The target is the periplasmic mercury ion-binding protein of Pseudomonadota, part of a bacterial mercury resistance system. The site spans two helices and their neighboring loops, and the binder is an antibody Fv.

Target sequence: MRKQLVLAMFLTLLSMSTWAASQTVTLSVPDMTCSACPITVKLALSKVEGVSQVSVSYPDREAVVTFDDALTSIEALTEATSDAGYPSTPTASEATPEGQ

Starting binder: VH: EVQLVQSGAEVKKPGASVKVSCKASGYAFDVFPYHWVRQAPGQGLEWIGGIIPLIGSTVYRRKFQGRVTMTADTSTSTVYMELSSLRSEDTAVYYCARNLGPAGLAVWGQGTLVTVSS VL: DVQVTQSPSSLSASVGDRVTITCRSSQSLEDEDGVITLSWYLHKPGKAPQLLIYEASNRASGVPDRFSGSGSGTDFTLTISSLQPEDFATYYCMQDKEDPRTFGQGTKVEIK

In silico complex, binder last:
């Protein structure tokens, strides 16, 4: 699903689209202490409106989230993980220009 | 605190269907896998299958494939298990369960006795 | 499918005894990240199962410290260091490495 969406979005956006700037944030998720924990963290973040990509690393206890800062915020992301039982804190963020 | 509250006991005849509900409390209902486990009289615990409500993903133990359907209703924070073509050997206590962060089934419903008799 | 087998099937012990229950799996329960996908449960008649140990050795919240788990690979042990009257129950291990999740057949612990 994500691979097909990314491919289709890339091709479509190059031809016709303008995008708001996206942001990428790294969240520390220290309570992600099991190999199955990433599934819930990923789903909790992915359901936030404005999130386009979530990558979760269990070994690093981190989630990397790409989102539209016009639609959501880092605070909304950390609230989402906290509501799912995985409090998180930001460790880094950067703006990512839209490729389209 | 997360709690799982199941529907009440059921008595069914062979060939009927039963649908057991499991209502979850707490936040983030739809992002957790919910599991169904049963115990027949004199037997051990047996995993039936599971569902992740947000995406509707289900996995069933092979022996139940074709007879079991698991569903969820996000608006009521409830998961369901329906077992069809009931037989006497389906007489059991049926539990729903989920994790609470770490792996392991930390939260269990109180159980639902389903009795299948002619 | 991954099979897990418990030993013994039942035992009798006195209050204060050290009790050891083993669980053996047909495959390693260690995943790629080194996490051991084995949990232990206590089950009393008329009550829901209760998680005791997750990831082979971590005690669940509220579980007394007389319960401990150990092991890796295919061999796992639940130990009760000093058996109490409330520990009369059937104990199960469960693997969570792959679907279908599978339980051991259970070990019934009876107090003499």
């Amino acid at each position: 699903m994500r691979k097909q969406l990314v491919l289709a979005m890339f091709l479509t956006l190059l031809s016709m689209s303008t995008w708001a700037a996206s942001q990428t944030v790294t969240l520390s998720v220290p309570d992600m202490t099991c190999s199955a924990c990433p599934i819930t963290v990923k789903l909790a973040l992915s359901k936030v409106e404005g999130v386009s990509q979530v990558s979760v690393s269990y070994p690093d206890r981190e989630a990397v989230v790409t989102f539209d800062d016009a639609l959501t915020s880092i605070e909304a992301l950390t609230e989402a993980t906290s509501d799912a039982g995985y409090p998180s804190t930001p460790t880094a963020s950067e703006a990512t220009p839209e490729g389209q | 605190e997360v709690q799982l509250v199941q529907s009440g006991a059921e008595v069914k005849k062979p060939g009927a269907s039963v649908k057991v509900s499991c209502k979850a409390s707490g936040y983030a209902f739809d992002v957790f896998p919910y599991h169904w486990v049963r115990q027949a009289p004199g037997q051990g615990l047996e995993w039936i299958g599971g569902i992740i409500p947000l995406i509707g993903s289900t996995v069933y133990r092979r022996k139940f494939q074709g007879r079991v359907t698991m569903t969820a209703d996000t608006s009521t924070s409830t998961v369901y298990m329906e077992l069809s073509s009931l037989r006497s050997e389906d007489t059991a206590v049926y539990y729903c369960a989920r994790n609470l962060g770490p792996a392991g089934l930390a939260v269990w419903g109180q159980g639902t006795l389903v009795t299948v008799s002619s | 499918d991954v099979q897990v087998t418990q030993s013994p099937s039942s035992l009798s012990a006195s209050v204060g005894d050290r009790v050891t229950i083993t669980c053996r799996s047909s495959q390693s329960l260690e995943d790629e990240d080194g996490v051991i996908t084995l949990s232990w449960y206590l089950h009393k008649p008329g009550k829901a199962p209760q998680l005791l140990i997750y990831e082979a050795s971590n005690r669940a919240s509220g579980v007394p410290d007389r319960f401990s788990g150990s092991g890796s690979g295919t061999d796992f042990t639940l130990t009760i260091s000093s058996l109490q009257p409330e520990d009369f129950a059937t104990y199960y291990c469960m693997q969570d490495k792959e679907d279908p999740r599978t339980f051991g057949q259970g070990t019934k612990v009876e107090i003499k």

Binder residues carry H: or L: for the heavy or light chain, and target residues have no prefix. Numbering runs sequentially along each chain. Nothing here is measured: the structures and outcomes are all computed predictions.

## Candidate 1: Proline in CDR-H1

Does H:p.Asp30Pro leave binding intact?

Result: No, predicted binding is far weaker. H:Asp30 forms a salt bridge with Lys47, and with proline there the binder cannot be placed confidently. Losing the charge and constraining the backbone could both contribute. The starting design remains the parent sequence.

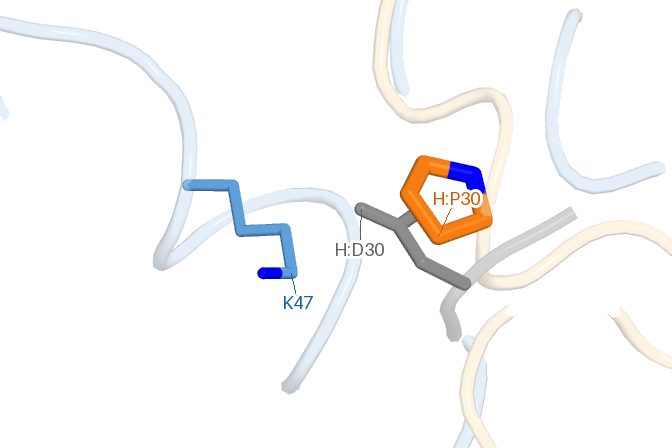
H:p.Asp30Pro beside Lys47, with the old side chain gray, the new one orange and target residues blue. Dashes in these pictures mark polar contacts in a single prediction; the description keeps to bonds found in a majority of the models.

## Candidate 2: An edit in each chain

Would you keep the H:p.Pro33Leu/L:p.Val35Asn variant or drop it?

Result: Keep it; predicted binding improves, and this becomes the parent sequence. L:Val35 rests against Tyr58, whereas asparagine hydrogen-bonds to Tyr58 and Arg61 and touches Thr33. The heavy-chain edit trades a glancing contact with Thr40 for one with Ala36.

Elsewhere, H:Pro102 meets the target's Asp31, and hydrogen bonds link L:Asp31 to Tyr58 and L:Glu55 to Thr33. This polar network plausibly helps, though neither edit is tested alone.

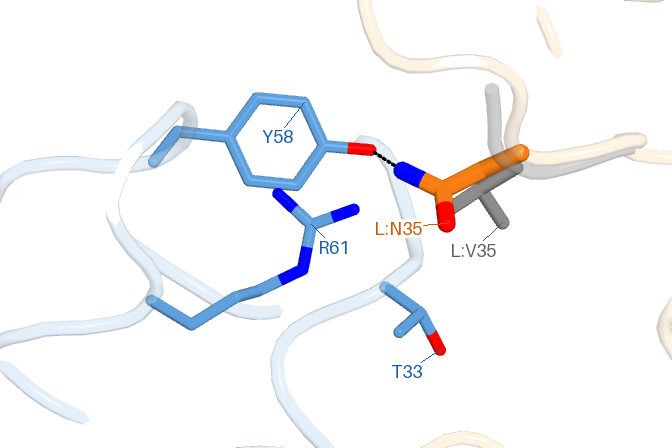
L:p.Val35Asn with Thr33, Tyr58 and Arg61, the old binder overlaid on the new pose.

## Candidate 3: Tyrosine in CDR-L1

What would you expect from L:p.Asp33Tyr?

Result: Expect stronger binding, probably. Aspartate contacts Pro59, while tyrosine lies against both Pro59 and Tyr58. An aromatic face likely suits those two rings, enough to outweigh a lost hydrogen bond between L:Arg101 and Ser35. The edit is carried forward.

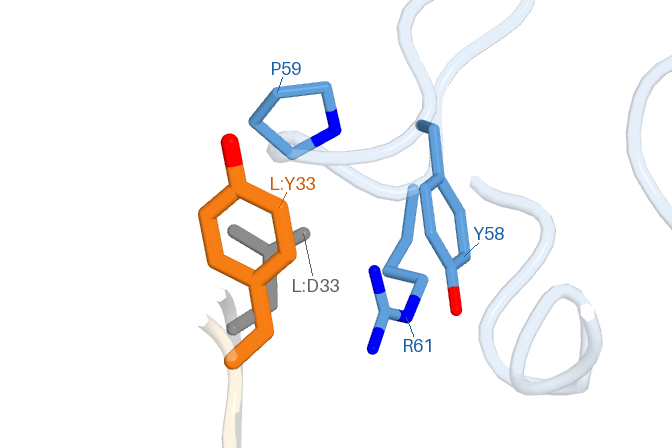
L:p.Asp33Tyr with Tyr58, Pro59 and Arg61.

## Candidate 4: An isomer in CDR-H2

Should we expect H:p.Ile52Leu to leave binding intact or change it?

Result: Expect a large change for the worse. H:Ile52 only grazes Ile39 and Leu43, yet leucine yields no reliable complex. Such light contacts do not explain the loss; isoleucine's branching may help shape the loop.

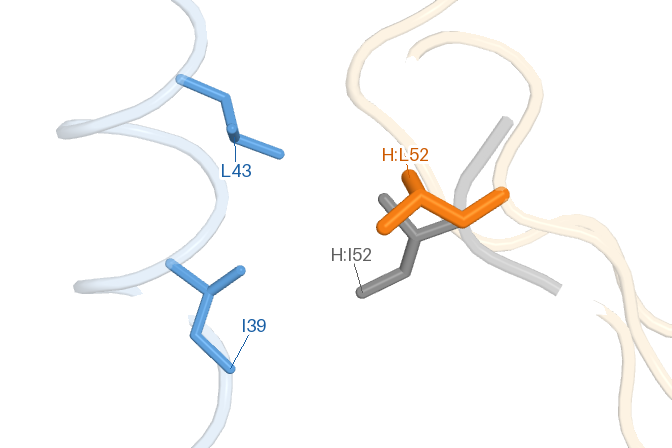
H:p.Ile52Leu near Ile39 and Leu43.

## Candidate 5: Serine and glutamate

Does binding hold up under H:p.Gly101Ser/L:p.Asp31Glu?

Result: No, the pair impairs predicted binding. Serine exchanges glycine's backbone hydrogen bond to Tyr86 for a bond to the Gly85 backbone, and touches both residues. The longer glutamate loses aspartate's hydrogen bond to Tyr58, and L:Tyr33 also slips off that ring. Either edit could be responsible.

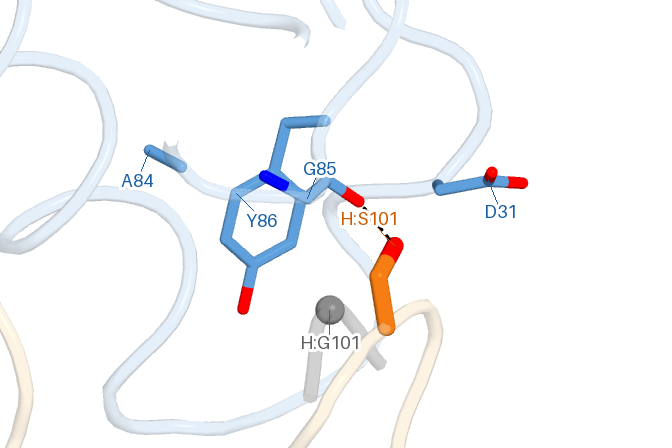
H:p.Gly101Ser with the target's Asp31, Ala84, Gly85 and Tyr86.

## Candidate 6: Moving the CDR-L1 ring

Is L:p.Asp31Phe/L:p.Tyr33Asn one to keep or drop?

Result: Drop it; modelled binding suffers. L:Phe31 replaces a hydrogen bond to Tyr58 with packing, while L:Asn33 merely brushes the Tyr58 and Pro59 surface that tyrosine covers. Contacts gained elsewhere with Ser35, Ala36 and Ile39 apparently fail to compensate.

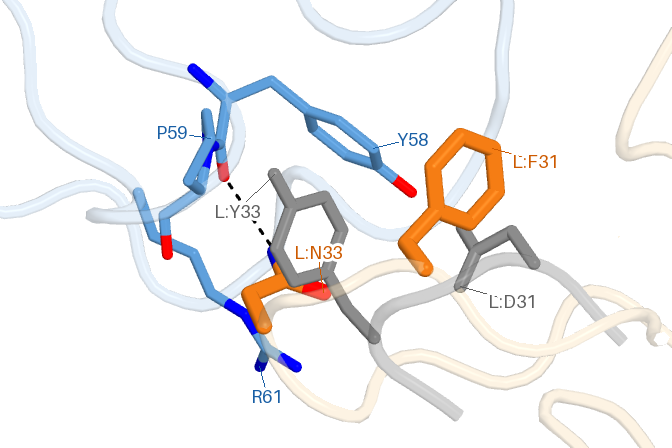
L:p.Asp31Phe/L:p.Tyr33Asn with Tyr58, Pro59 and Arg61.

## Candidate 7: Tyrosine in CDR-H2

What would you expect if H:p.Ile55Tyr were applied?

Result: Expect much weaker binding. H:Ile55 sits just within reach of Leu43, and the tyrosine variant finds no convincing placement. A long ring with a polar tip may fit poorly beside this hydrophobic part of the helix.

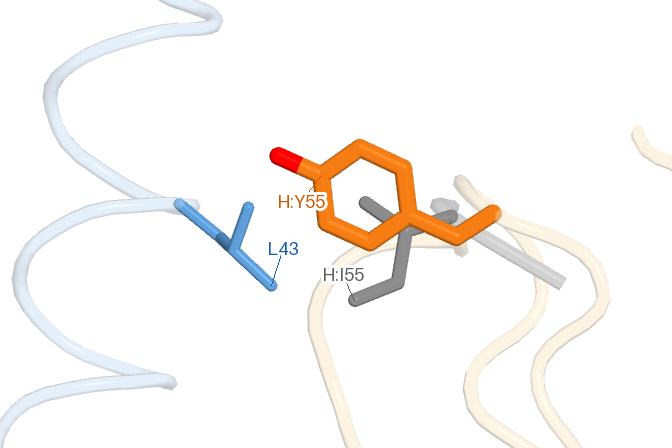
H:p.Ile55Tyr beside Leu43.

## Candidate 8: Tryptophan and threonine

Should H:p.Val31Trp/H:p.Asn99Thr preserve binding or change it?

Result: Change it, much for the worse in the prediction. H:Val31 nestles against Thr40, Leu43 and Ala44, with a backbone hydrogen bond to Thr40, while H:Asn99 has no stable target contact. The variant's docking is uncertain. Tryptophan may crowd the helix, though the threonine could also matter.

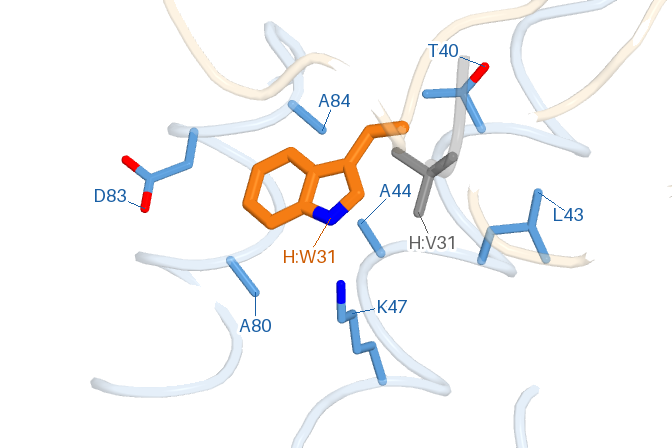
H:p.Val31Trp among target residues including Thr40, Leu43, Ala44 and Lys47.

## Candidate 9: Acid to amide

Does L:p.Asp31Asn leave binding intact?

Result: Yes, predicted binding is essentially untouched. Asparagine is close to aspartate in size and keeps the hydrogen bond to Tyr58, suggesting that the charge is dispensable. The parent sequence retains aspartate.

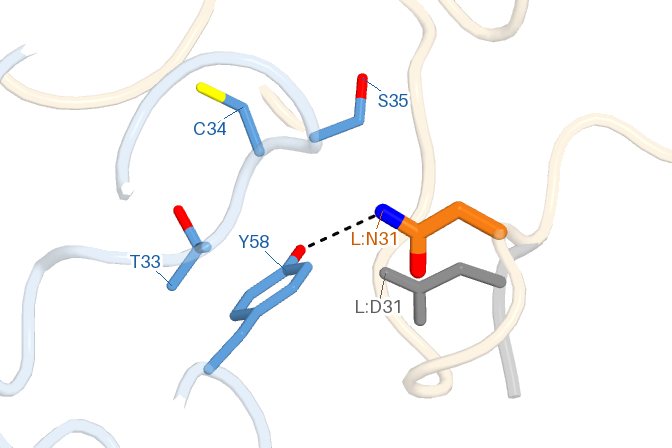
L:p.Asp31Asn with Thr33, Cys34, Ser35 and Tyr58.

## Candidate 10: Glutamine in CDR-H1

Would you keep H:p.Val31Gln or drop it?

Result: Drop it; computed binding falls sharply. Valine's fit against Thr40, Leu43 and Ala44 gives way to an unresolved binding mode. This edit isolates the position, and suggests that a longer, polar side chain is a poor substitute for a compact hydrophobic one.

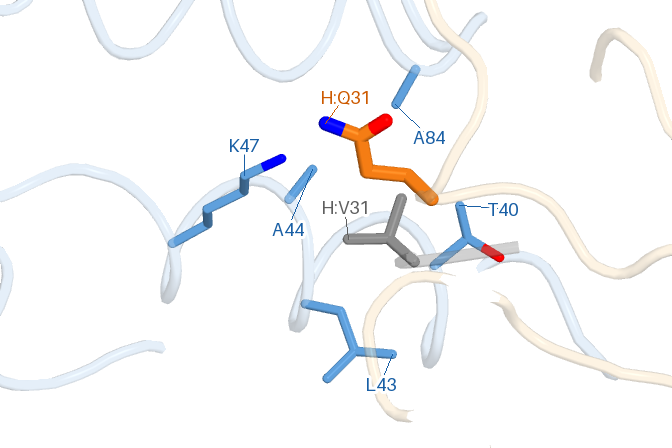
H:p.Val31Gln with Thr40, Leu43, Ala44, Lys47 and Ala84.

## Candidate 11: Proline in, proline out

What should happen with H:p.Ile52Pro/H:p.Pro102Ser?

Result: Expect far weaker binding. In the parent sequence, H:Ile52 skims Ile39 and Leu43, and H:Pro102 leans on the target's Asp31. No trustworthy arrangement emerges for the variant. Both edits alter backbone freedom, so either loop could lose its shape.

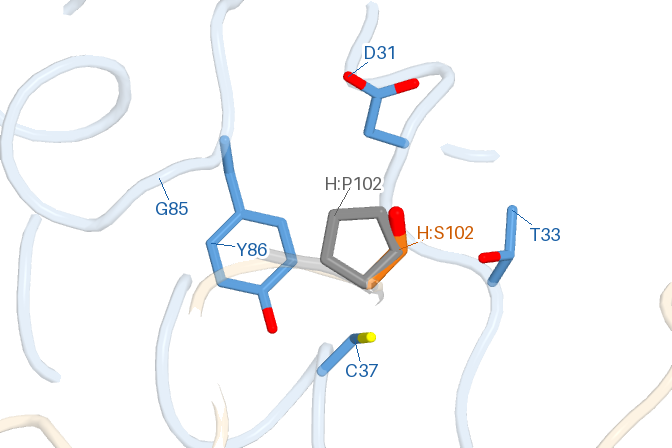
H:p.Pro102Ser with the target's Asp31, Thr33, Cys37, Gly85 and Tyr86.

## Candidate 12: Valine in CDR-H3

Should we expect H:p.Gly101Val to leave binding alone or shift it?

Result: Expect a large shift for the worse. H:Gly101 hydrogen-bonds to Tyr86 through its backbone, and valine leaves the complex poorly defined. Serine still docks here in the less favorable candidate 5, so a branched side chain may demand more room than the loop can give.

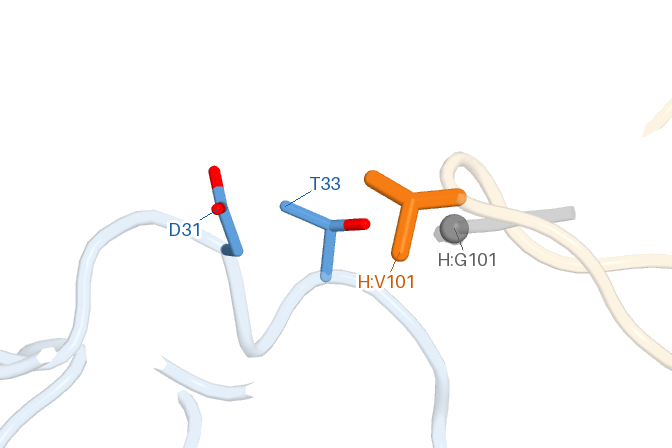
H:p.Gly101Val near the target's Asp31 and Thr33, the old binder overlaid on the new pose.

## Candidate 13: Two light-chain loops

Does L:p.Thr37His/L:p.Asn58Lys leave binding intact?

Result: Yes, and predicted binding improves. Histidine reaches Cys34, where threonine makes no lasting contact, while neither L:Asn58 nor L:Lys58 engages the target steadily. H:Ile52 also settles against Ile39, and L:Arg101 regains its hydrogen bond to Ser35. The ring's reach is a plausible explanation, but the credit belongs to the pair, and both join the parent sequence.

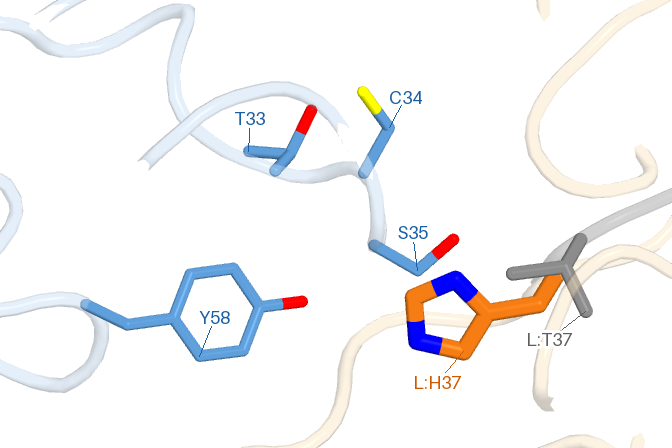
L:p.Thr37His with Thr33, Cys34, Ser35 and Tyr58.

## Candidate 14: Histidine and serine

Would you keep or drop H:p.Val31His/H:p.Gly101Ser?

Result: Drop it; predicted binding suffers badly. The original residues make backbone hydrogen bonds to Thr40 and Tyr86, respectively, and the variant cannot be positioned reliably. Added bulk at either close approach may be the cause.

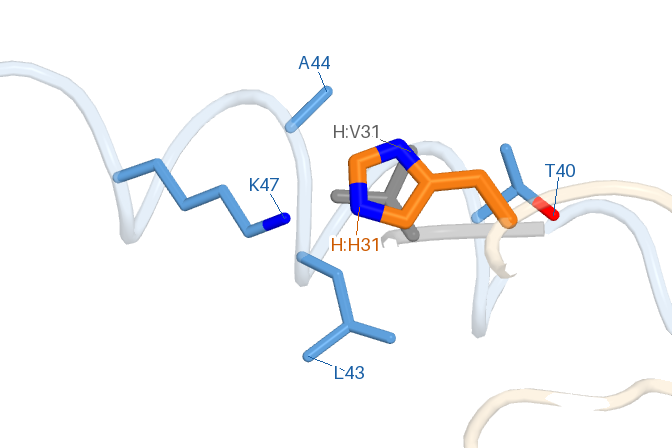
H:p.Val31His with Thr40, Leu43, Ala44 and Lys47.

## Candidate 15: Around Lys47

What would you expect from H:p.Asp30Tyr/H:p.Leu54Met?

Result: Expect weaker binding, most likely. Tyrosine lies against Lys47 but gives up the salt bridge, while methionine keeps leucine's contacts with Leu43 and Lys47. H:Tyr27 and H:Ala28 also gain contact with Lys47, and H:Val31 loses Ala44. The missing charge is a reasonable suspect, consistent with candidate 1, though it is not isolated.

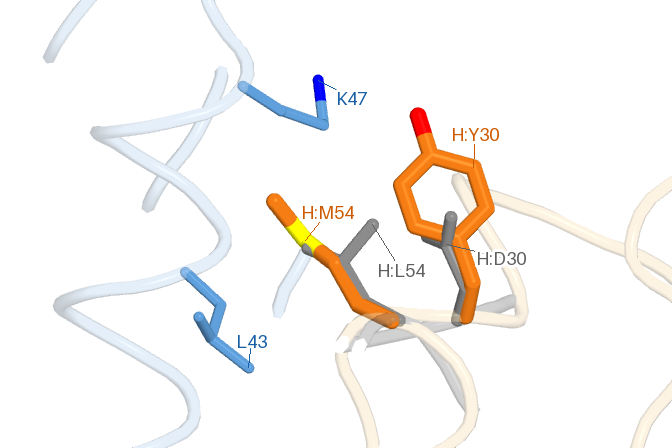
H:p.Asp30Tyr/H:p.Leu54Met with Leu43 and Lys47.

## Candidate 16: One ring for another

Should L:p.His37Phe leave binding intact or change it?

Result: Leave it intact, according to the prediction. Phenylalanine keeps the Cys34 contact and adds Ser35, while L:Asp31 loses its hydrogen bond to Tyr58. These changes may offset each other, or both may matter little. Histidine stays.

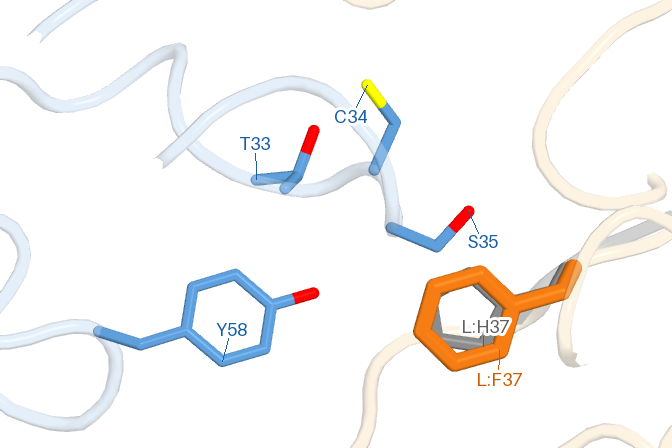
L:p.His37Phe with Thr33, Cys34, Ser35 and Tyr58.

## Candidate 17: Alanine in CDR-H3

Does binding hold up under H:p.Leu105Ala?

Result: Yes, and it is predicted to improve, so the edit enters the parent sequence. Neither residue makes steady contact with the target, so contacts do not explain the gain. A smaller side chain might let the loop settle differently.

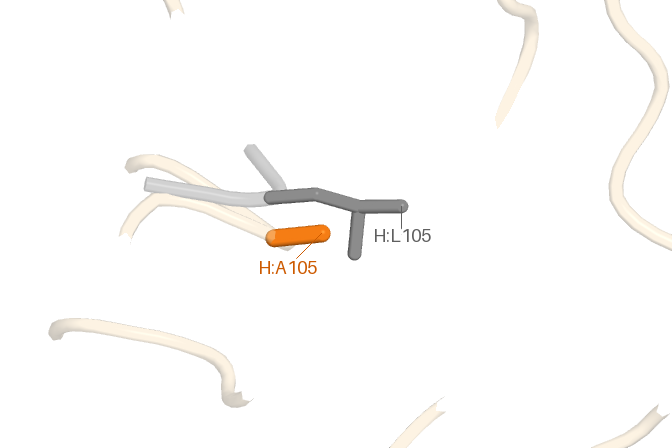
H:p.Leu105Ala, with no target residue close enough to draw.

## Candidate 18: Removing a hydroxyl

Would you keep L:p.Tyr33Phe or drop it?

Result: Either way; modelled binding hardly shifts. Both rings cover Tyr58 and Pro59, which suggests that the aromatic surface matters more than the hydroxyl. The parent sequence keeps tyrosine.

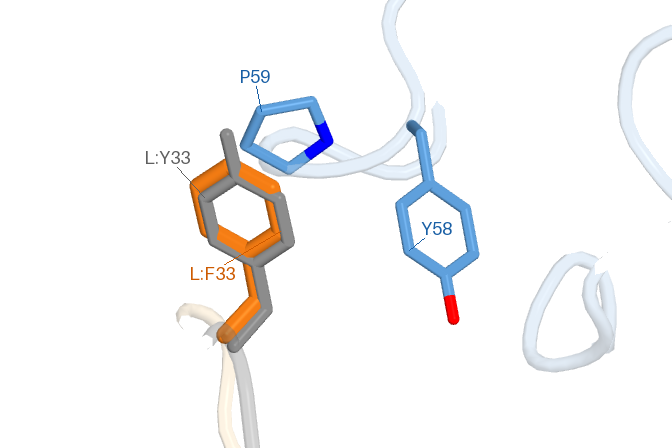
L:p.Tyr33Phe with Tyr58 and Pro59.

## What this target wants

The best design is candidate 17, predicted to bind far better than the start and modelled with a confident interface. It carries H:p.Pro33Leu/H:p.Leu105Ala and L:p.Asp33Tyr/L:p.Val35Asn/L:p.Thr37His/L:p.Asn58Lys.

Final binder: VH: EVQLVQSGAEVKKPGASVKVSCKASGYAFDVFLYHWVRQAPGQGLEWIGGIIPLIGSTVYRRKFQGRVTMTADTSTSTVYMELSSLRSEDTAVYYCARNLGPAGAAVWGQGTLVTVSS VL: DVQVTQSPSSLSASVGDRVTITCRSSQSLEDEYGNIHLSWYLHKPGKAPQLLIYEASKRASGVPDRFSGSGSGTDFTLTISSLQPEDFATYYCMQDKEDPRTFGQGTKVEIK

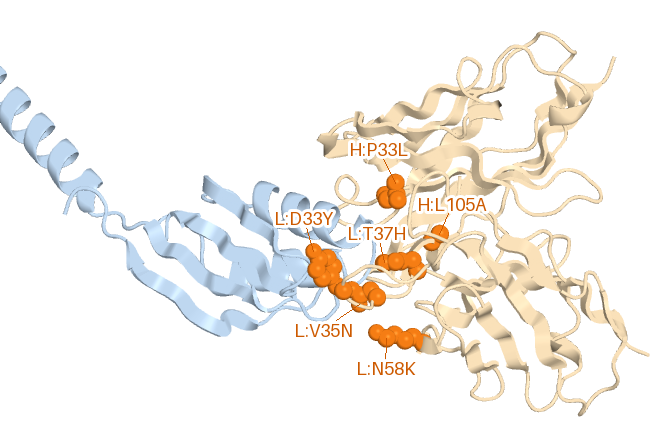
The final complex, with the target pale blue, the binder pale orange and side chains that differ from the start as orange spheres.

Along the target's helices, the predictions favor an acid at H:30 for Lys47 and a compact valine at H:31. Hydrophobic neighbors complete the patch: H:Phe32 meets Thr40 and Ala84, H:Leu33 meets Ala36, H:Ile52 meets Ile39, and H:Leu54 and H:Ile55 cover Leu43. In CDR-H3, they favor H:Gly101 beside Tyr86, followed by H:Pro102, with a small residue at H:105.

Around the target's loops, they favor an aromatic ring at L:33 over Tyr58 and Pro59, and accept aspartate or asparagine at L:31. Paired edits also support a hydrogen-bonding amide at L:35 and a ring at L:37 against Cys34.

The predictions argue against enlarging H:Val31, H:Ile55 or H:Gly101, giving up the H:Asp30 salt bridge, or replacing H:Ile52, even with a residue as similar as leucine.